# A nanobody against the ribonuclease P protein of Spirochaetaceae

The target is the protein component of ribonuclease P from Spirochaetaceae, part of the enzyme that trims precursor tRNAs. The site is a helical face where hydrophobic side chains lie among charged ones, close to the C-terminal tail.

Target sequence: MRKNLTKAEILRSKPEISIVFSSKVVYRTQGLHLRIVENDLGWSRVLFTTPRMFRGAVARNRARRHVREVYRLIKGQLRGHYDMAFVLYPGLYEFSDRFLQVETLLRRAEAIPQS

Starting nanobody: QVQLQESGGGLVMTGGSLRLSCAVSGRTDSIYLMAWFRQAPGKEREFVSGMRWNGSATYSADSVKDRFTISRDKTKNTVYLQMNSLKPEDTAVYYCAALVRRSSPDGDGPRGEFYWGQGTQVTVSS

The two are predicted to dock like this:
Amino acid sequence: MRKNLTKAEILRSKPEISIVFSSKVVYRTQGLHLRIVENDLGWSRVLFTTPRMFRGAVARNRARRHVREVYRLIKGQLRGHYDMAFVLYPGLYEFSDRFLQVETLLRRAEAIPQS
Amino acid sequence: QVQLQESGGGLVMTGGSLRLSCAVSGRTDSIYLMAWFRQAPGKEREFVSGMRWNGSATYSADSVKDRFTISRDKTKNTVYLQMNSLKPEDTAVYYCAALVRRSSPDGDGPRGEFYWGQGTQVTVSS
Repeated sequence: MRKNLTKAEILRSKPEISIVFSSKVVYRTQGLHLRIVENDLGWSRVLFTTPRMFRGAVARNRARRHVREVYRLIKGQLRGHYDMAFVLYPGLYEFSDRFLQVETLLRRAEAIPQS
Repeated sequence: QVQLQESGGGLVMTGGSLRLSCAVSGRTDSIYLMAWFRQAPGKEREFVSGMRWNGSATYSADSVKDRFTISRDKTKNTVYLQMNSLKPEDTAVYYCAALVRRSSPDGDGPRGEFYWGQGTQVTVSS
């Protein structure tokens, strides 16, 4: 079993997911979108999802695995506690591309150190 | 382009320490992040620790975050991995890597590419 996020770190309930997707602020780069809101929990939660147009179960699983792993590497630098939804788009992205995507969006959101 | 040479690997007893070095040369102006990866026999290469080239953030795998520290000496363009409290499970070939940001010719936005050193063996005996 891989060292995954804990159950508490997974954003999973429909009402809470709806709140995150109702946010007007979306951070975008090629291949990845992020919605992010502060929470009062004392820890962060995350969802990784793919849009319907993202075809191929193997490709979707690979993308989720890469972005989830990148998030796990970066989450120690989060400056606050957030509920986050990452929407993963196709584009033949490797782990190195997904690293840049996640890091860039969290930086634009001011959720990790700027410089 | 970017050239990376690791050193400092070797045999160490459980609980011991090693410091790996990575000499960075060539074109360094495009480096976004420096990282250490490792690969044990029969396993996939895995991210260990990394830092932005300018030093403003560091990242670590959960399995090493309290034991391994990445750092950089800007005067020598050398990146280090200080490994403490070593365990047999840390036995692997360790690779220095540079994440270079690249433009996509077809306008897909920025792409990343890792450039790799040749690796240095770390063996932790019980």

All structures and binding outcomes here are computed predictions, not experimental measurements. Residues are numbered sequentially along each chain, without an antibody numbering scheme. Each mutant is built on and compared with the incumbent, the best design so far.

## CDR2 and CDR3 across the helices

We begin with S to D at position 56 and Y to T at position 59, both in CDR2. Binder S56 rests against target S115, while binder Y59 covers target L73, I74, Q77, F99 and E103, hydrogen bonding to the last. The mutant ranks far lower, and no reliable placement emerges. Threonine probably cannot span the ring's patch, though the aspartate may share the blame.

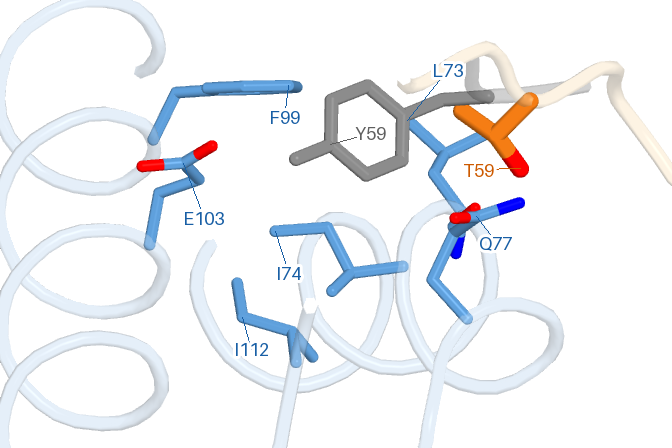
Y to T at position 59, overlaid on the earlier pose near target L73, I74, F99 and E103, with the old side chain gray, the new one orange and the target's residues blue. Dashes in these pictures mark polar contacts in a single prediction; some don't hold up in repeat predictions, and the text doesn't count them.

In CDR3, G to P at position 107 replaces a glycine that only grazes target Q30. The modelled interface deteriorates sharply. The proline finds no lasting partner, binder R101 leaves target L100, and binder R111 loses its hydrogen bond to the target's G91 backbone. Proline restricts a loop's shape, which may not suit this version of CDR3.

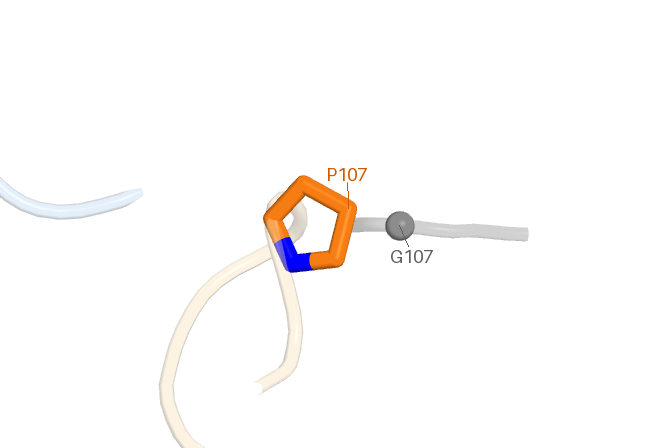
G to P at position 107, with no target residue near enough to draw.

Two CDR3 replacements come together: L to A at position 99 and R to L at position 102. Binder L99 nestles against target S96, F99 and L100, whereas R102 has no consistent contact. Predicted affinity is much lower, and the pose becomes uncertain. A likely cause is that alanine leaves a hydrophobic gap, but neither replacement is tested alone.

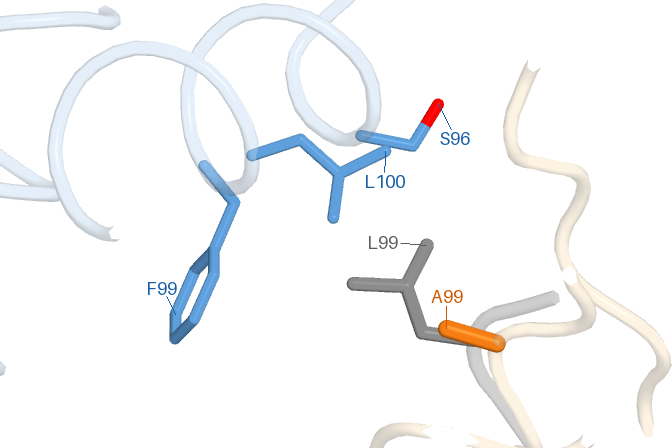
L to A at position 99, overlaid on the earlier pose beside target S96, F99 and L100.

The next mutant combines Y to V at position 32, T to Y at position 58 and G to S at position 107. In CDR1, Y32 lies against target L100 and E103 and hydrogen bonds to the glutamate. The backbone of T58 bonds to target Q77, and G107 brushes target Q30. The combination is computed to be strongly unfavorable, with no dependable pose. Valine cannot supply the side-chain hydrogen bond, one possible cause among several.

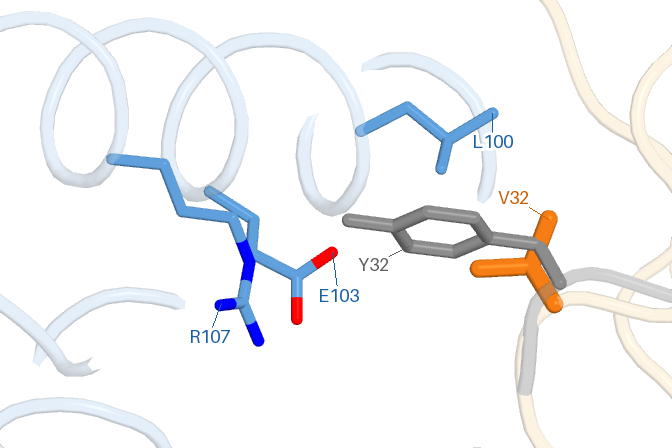
Y to V at position 32, with target L100, E103 and R107.

On its own, Y to G at position 59 removes the ring that covers target L73, I74, Q77, F99 and E103. This ranks far lower. The nanobody adopts a different pose, with the glycine skimming target S18, I19 and S22. The tyrosine therefore appears to anchor the binder, its ring matching the hydrophobic patch and its hydroxyl the neighboring acid.

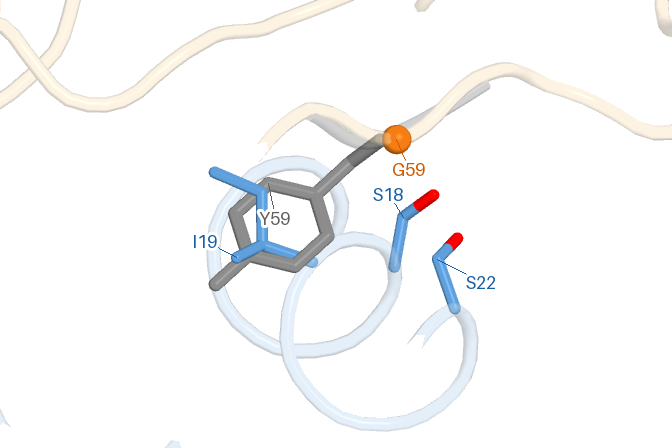
Y to G at position 59, with the old binder overlaid on the new pose near target S18, I19 and S22.

## CDR1 and the interface rim

L to M at position 33 alters a CDR1 residue that leans on target F99. The replacement is predicted to be deleterious. Methionine keeps that contact and binder R52 gains one with target R107, but binder R101 withdraws from target L100 and R107. Leucine's compact, branched shape may simply fit better here.

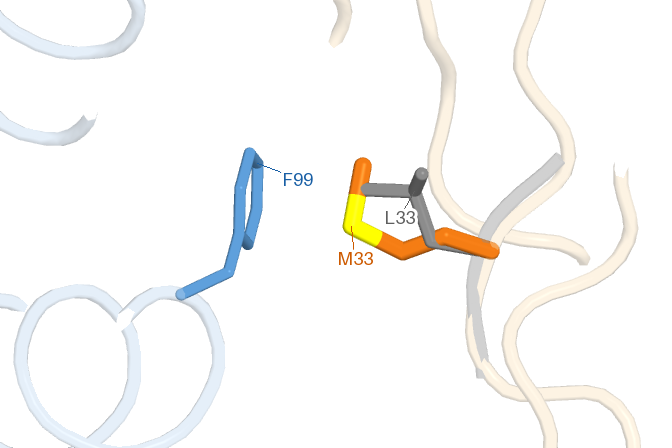
L to M at position 33, beside target F99.

Now come Y to H at position 32, R to L at position 102 and G to P at position 107. The tyrosine contacts target L100 and bonds to E103, the arginine has no regular partner, and the glycine grazes target Q30. Predicted affinity is higher, and this mutant becomes the incumbent.

Histidine, another polar ring, preserves the tyrosine's contacts, while L102 and P107 make no persistent ones. Binder P110 gains contact with target L100, and binder Y59 lies less closely against target E103. Binder R101 and R111 suffer the same losses as with the proline alone, so those losses cannot by themselves explain the earlier result. The proline's effect evidently depends on its company, and no single replacement can take the credit.

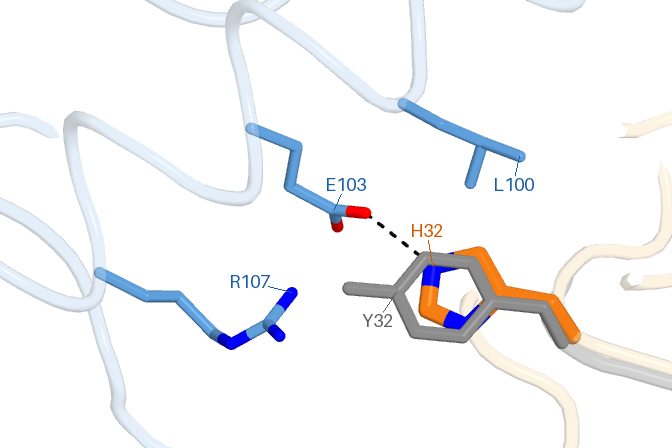
Y to H at position 32, with target L100, E103 and R107.

N to D at position 54 is paired with P to R at position 105. The CDR2 asparagine lightly touches target S115, and the CDR3 proline has no stable contact. The pair ranks higher and is carried forward. The aspartate is just as peripheral and the arginine finds no partner, so the contacts leave the gain unexplained.

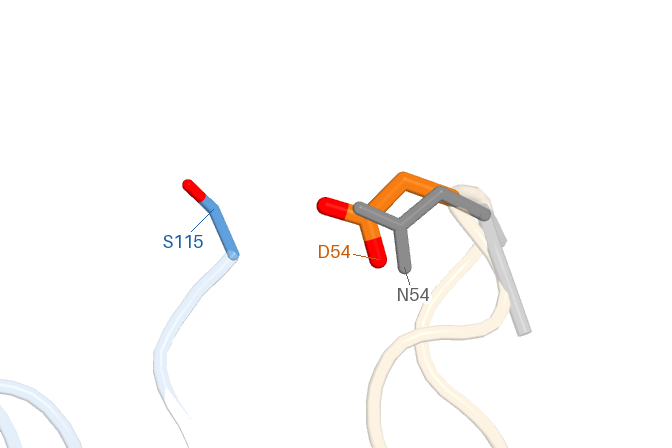
N to D at position 54, near target S115.

## Around the target's E103 and tail

This mutant carries R to Y at position 52, Y to M at position 59 and F to R at position 114. Binder R52 forms a salt bridge with target E103 beside target R107, Y59 covers its helical patch, and F114 rests on target F95 and S96. The modelled interface deteriorates.

The pose shifts. Y52 hydrogen bonds to target E103, M59 reaches only target L73 and F99, and R114 bonds to target S96 and pairs with D97. Binder R101 gains a salt bridge to target E103, but binder H32, F47 and T58 lose their holds on target L100, F99 and Q77, respectively. The new polar contacts apparently do not repay the lost packing.

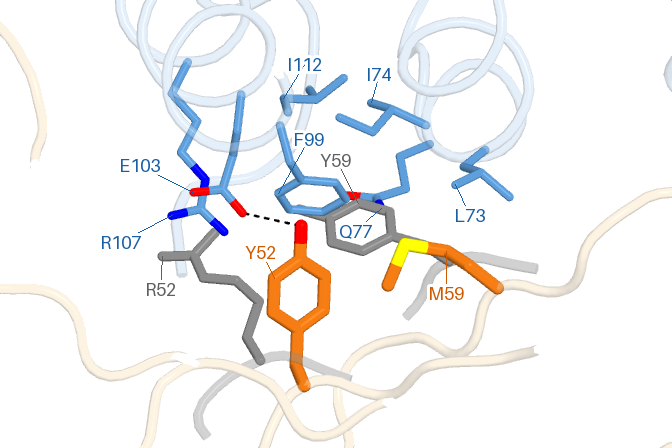
R to Y at position 52 and Y to M at position 59, with target L73, I74, Q77, F99, E103 and R107.

S to Y at position 56 enlarges the residue that meets target S115. It is predicted to be neutral, so the incumbent stays. The ring spreads over target P113, Q114 and S115, but extra contact with a presumably mobile tail may be worth little.

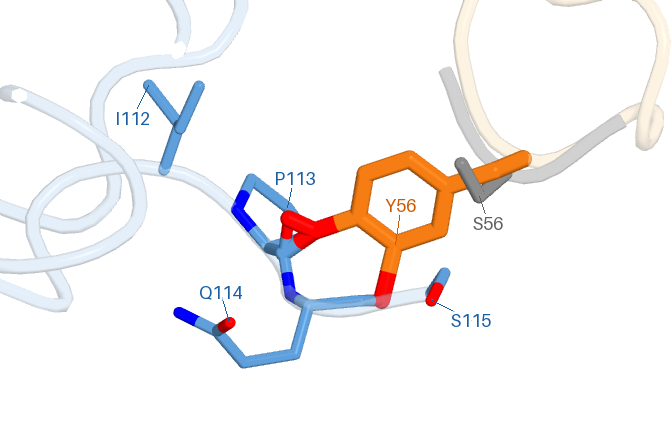
S to Y at position 56, along target I112, P113, Q114 and S115.

## The CDR3 loop and the helical face

G to D at position 109 adds a side chain where the binder only brushes target T29 and Q30. The modelled interface improves, giving a new incumbent. The aspartate settles against target Q30, although binder R111 loses its salt bridge to target D97. A small polar side chain plausibly suits the glutamine, and may also steady the loop.

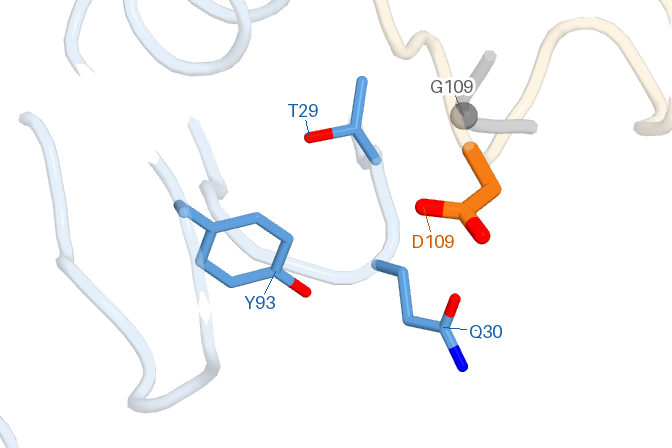
G to D at position 109, with target T29, Q30 and Y93.

Next are Y to F at position 59, R to Y at position 111 and E to S at position 113. Binder Y59 covers its patch and bonds to target E103, R111 lies along target Y93 and D97, and E113 grazes target S96. The mutant ranks far lower and cannot be placed with confidence. Phenylalanine lacks the hydroxyl for that bond, but the CDR3 replacements could matter as much.

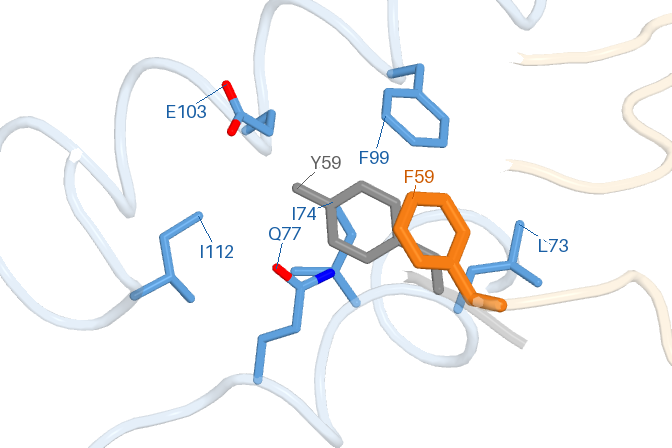
Y to F at position 59, with target L73, I74, Q77, F99 and E103.

D to L at position 108 accompanies F to Q at position 114. By now, binder D108 forms a salt bridge with target R108 and a backbone-to-backbone hydrogen bond with target Q30, while F114 sits on target F95 and S96. Predicted affinity is much lower, with no trustworthy pose. Losing either the charge pair or the aromatic packing could account for it.

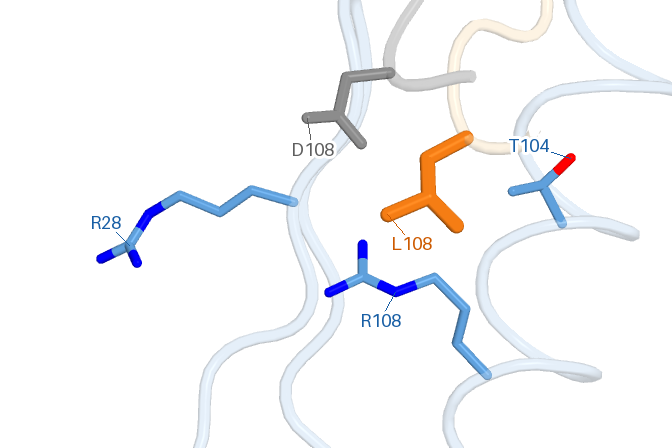
D to L at position 108, near target R28, T104 and R108.

Another mutant brings L to Q at position 33, D to E at position 108 and P to Q at position 110. The leucine touches target F99, the aspartate holds target Q30 and R108, and the proline fits against target T29, L100 and Q101. The set is computed to be strongly unfavorable.

All three positions keep their partners, and binder E108, Q110 and D106 add hydrogen bonds to target T29, T104 and Q30, respectively. Meanwhile, binder H32 loses packing against target E103, and binder R52 releases the target's tail. A polar group beside target F99 or a looser CDR3 may be costly, but the contacts do not settle it.

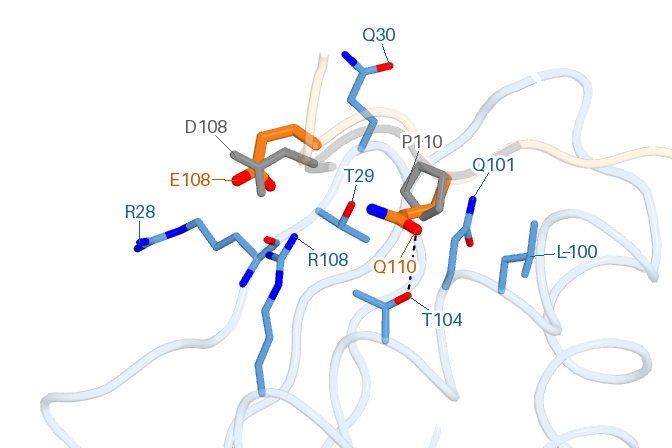
P to Q at position 110 and D to E at position 108, with target T29, Q30, L100, Q101, T104 and R108.

Y to R at position 59 joins D to W at position 109 and G to S at position 112. The tyrosine spans the patch around target L73 and F99, the aspartate meets target Q30, and the glycine's backbone bonds to target S96 and D97. The modelled interface deteriorates badly, leaving the pose unresolved. Arginine seems a poor match for a hydrophobic patch, and either CDR3 replacement could cause crowding.

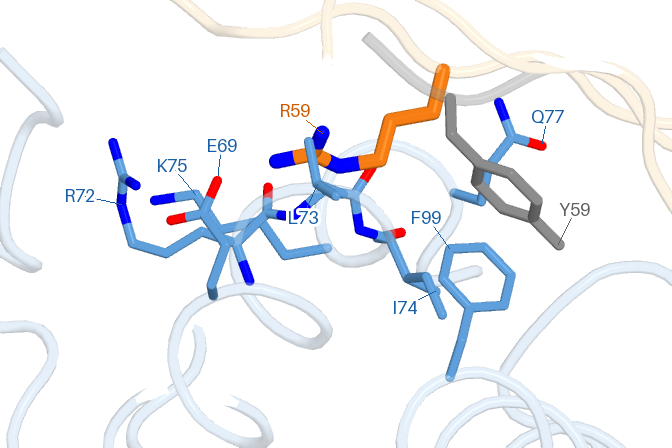
Y to R at position 59, overlaid on the earlier pose near target R72, L73, I74, Q77 and F99.

With S to G at position 56 and P to L at position 107, the affected contacts are the serine's with target S115 and the proline's backbone bond to target R108. The ranking is essentially unchanged, and the incumbent remains. Leucine keeps the backbone bond, glycine only skims target S115, and binder R52 loses contact with target R107 and the tail's backbone. This again suggests that the tail contributes little.

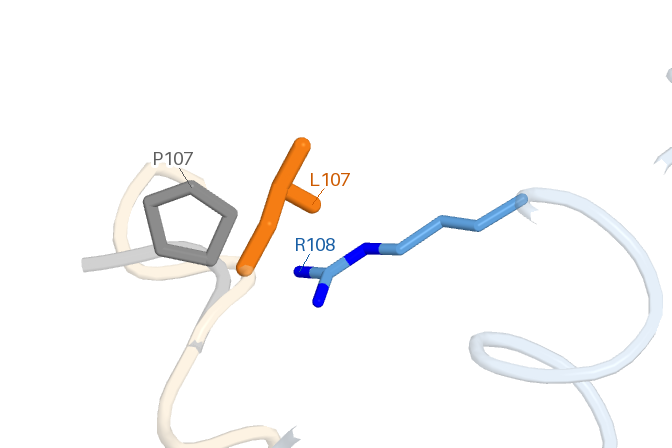
P to L at position 107, beside target R108.

L to F at position 33 and L to F at position 99 exchange two leucines that meet target F99, the latter also touching target S96 and L100. Together they are predicted to be highly deleterious, and no convincing pose is found. Two rings may be too bulky for this space.

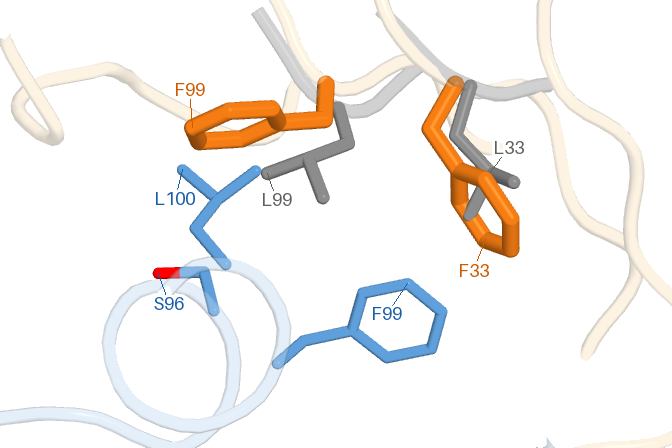
L to F at positions 33 and 99, overlaid on the earlier pose beside target S96, F99 and L100.

R to Y at position 111 comes with F to Y at position 114. The arginine lies against target Y93 and D97, and the phenylalanine against target F95 and S96. The mutant ranks far lower, its placement uncertain. Both mutants with Y111 fare poorly, which casts suspicion on it, though the added hydroxyl at position 114 could also fit badly.

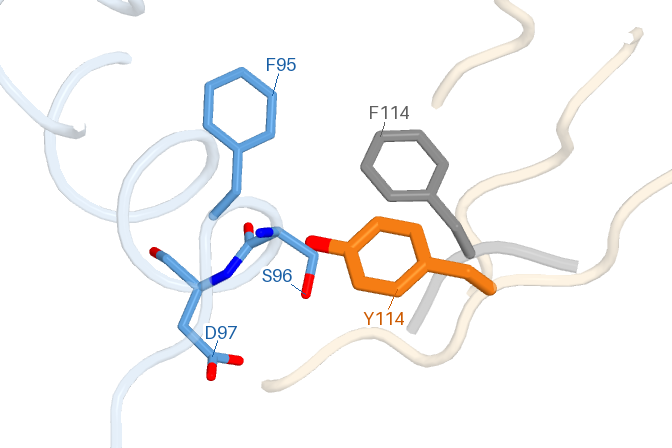
F to Y at position 114, overlaid on the earlier pose near target F95, S96 and D97.

## What this target wants

The overall best is the incumbent that gained D109, which also carries H32, D54, L102, R105 and P107. It ranks far higher than the start, with a confidently modelled interface.

Final nanobody: QVQLQESGGGLVMTGGSLRLSCAVSGRTDSIHLMAWFRQAPGKEREFVSGMRWDGSATYSADSVKDRFTISRDKTKNTVYLQMNSLKPEDTAVYYCAALVRLSSRDPDDPRGEFYWGQGTQVTVSS

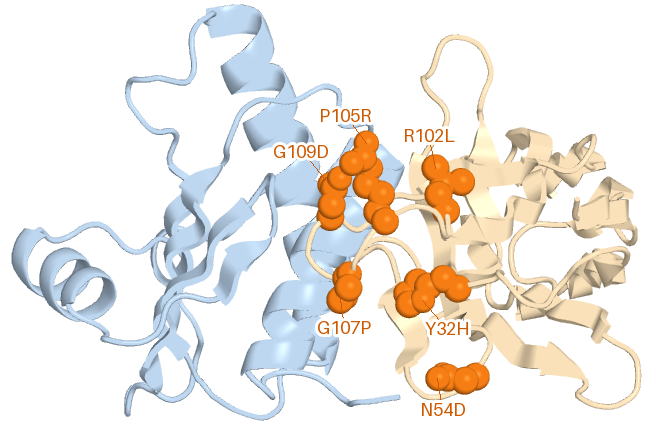
The final complex, with the target pale blue, the binder pale orange and side chains that differ from the start as orange spheres.

The predictions favor a close hydrophobic fit around target L73, F95, F99 and L100, supplied by binder L33, F47, Y59, L99 and F114. Single replacements support tyrosine at 59 and leucine at 33. The case for L99 and F114 rests on combined mutants, and framework F47 is untested.

Around that core, the models favor polar partners. Target E103 is met by a hydrogen-bonding ring at binder position 32, by R52 and by Y59, while target R108 and R72 pair with binder D108 and D62. In CDR3, they favor aspartate at 109 against target Q30 and retain P110, R111 and G112 along the helix. Position 56 is permissive, and proline at 107 depends on context.

The predictions argue against shrinking or enlarging the core side chains, making them polar, or trading their packing for extra hydrogen bonds. Reaching for more of the target's tail brings no computed benefit.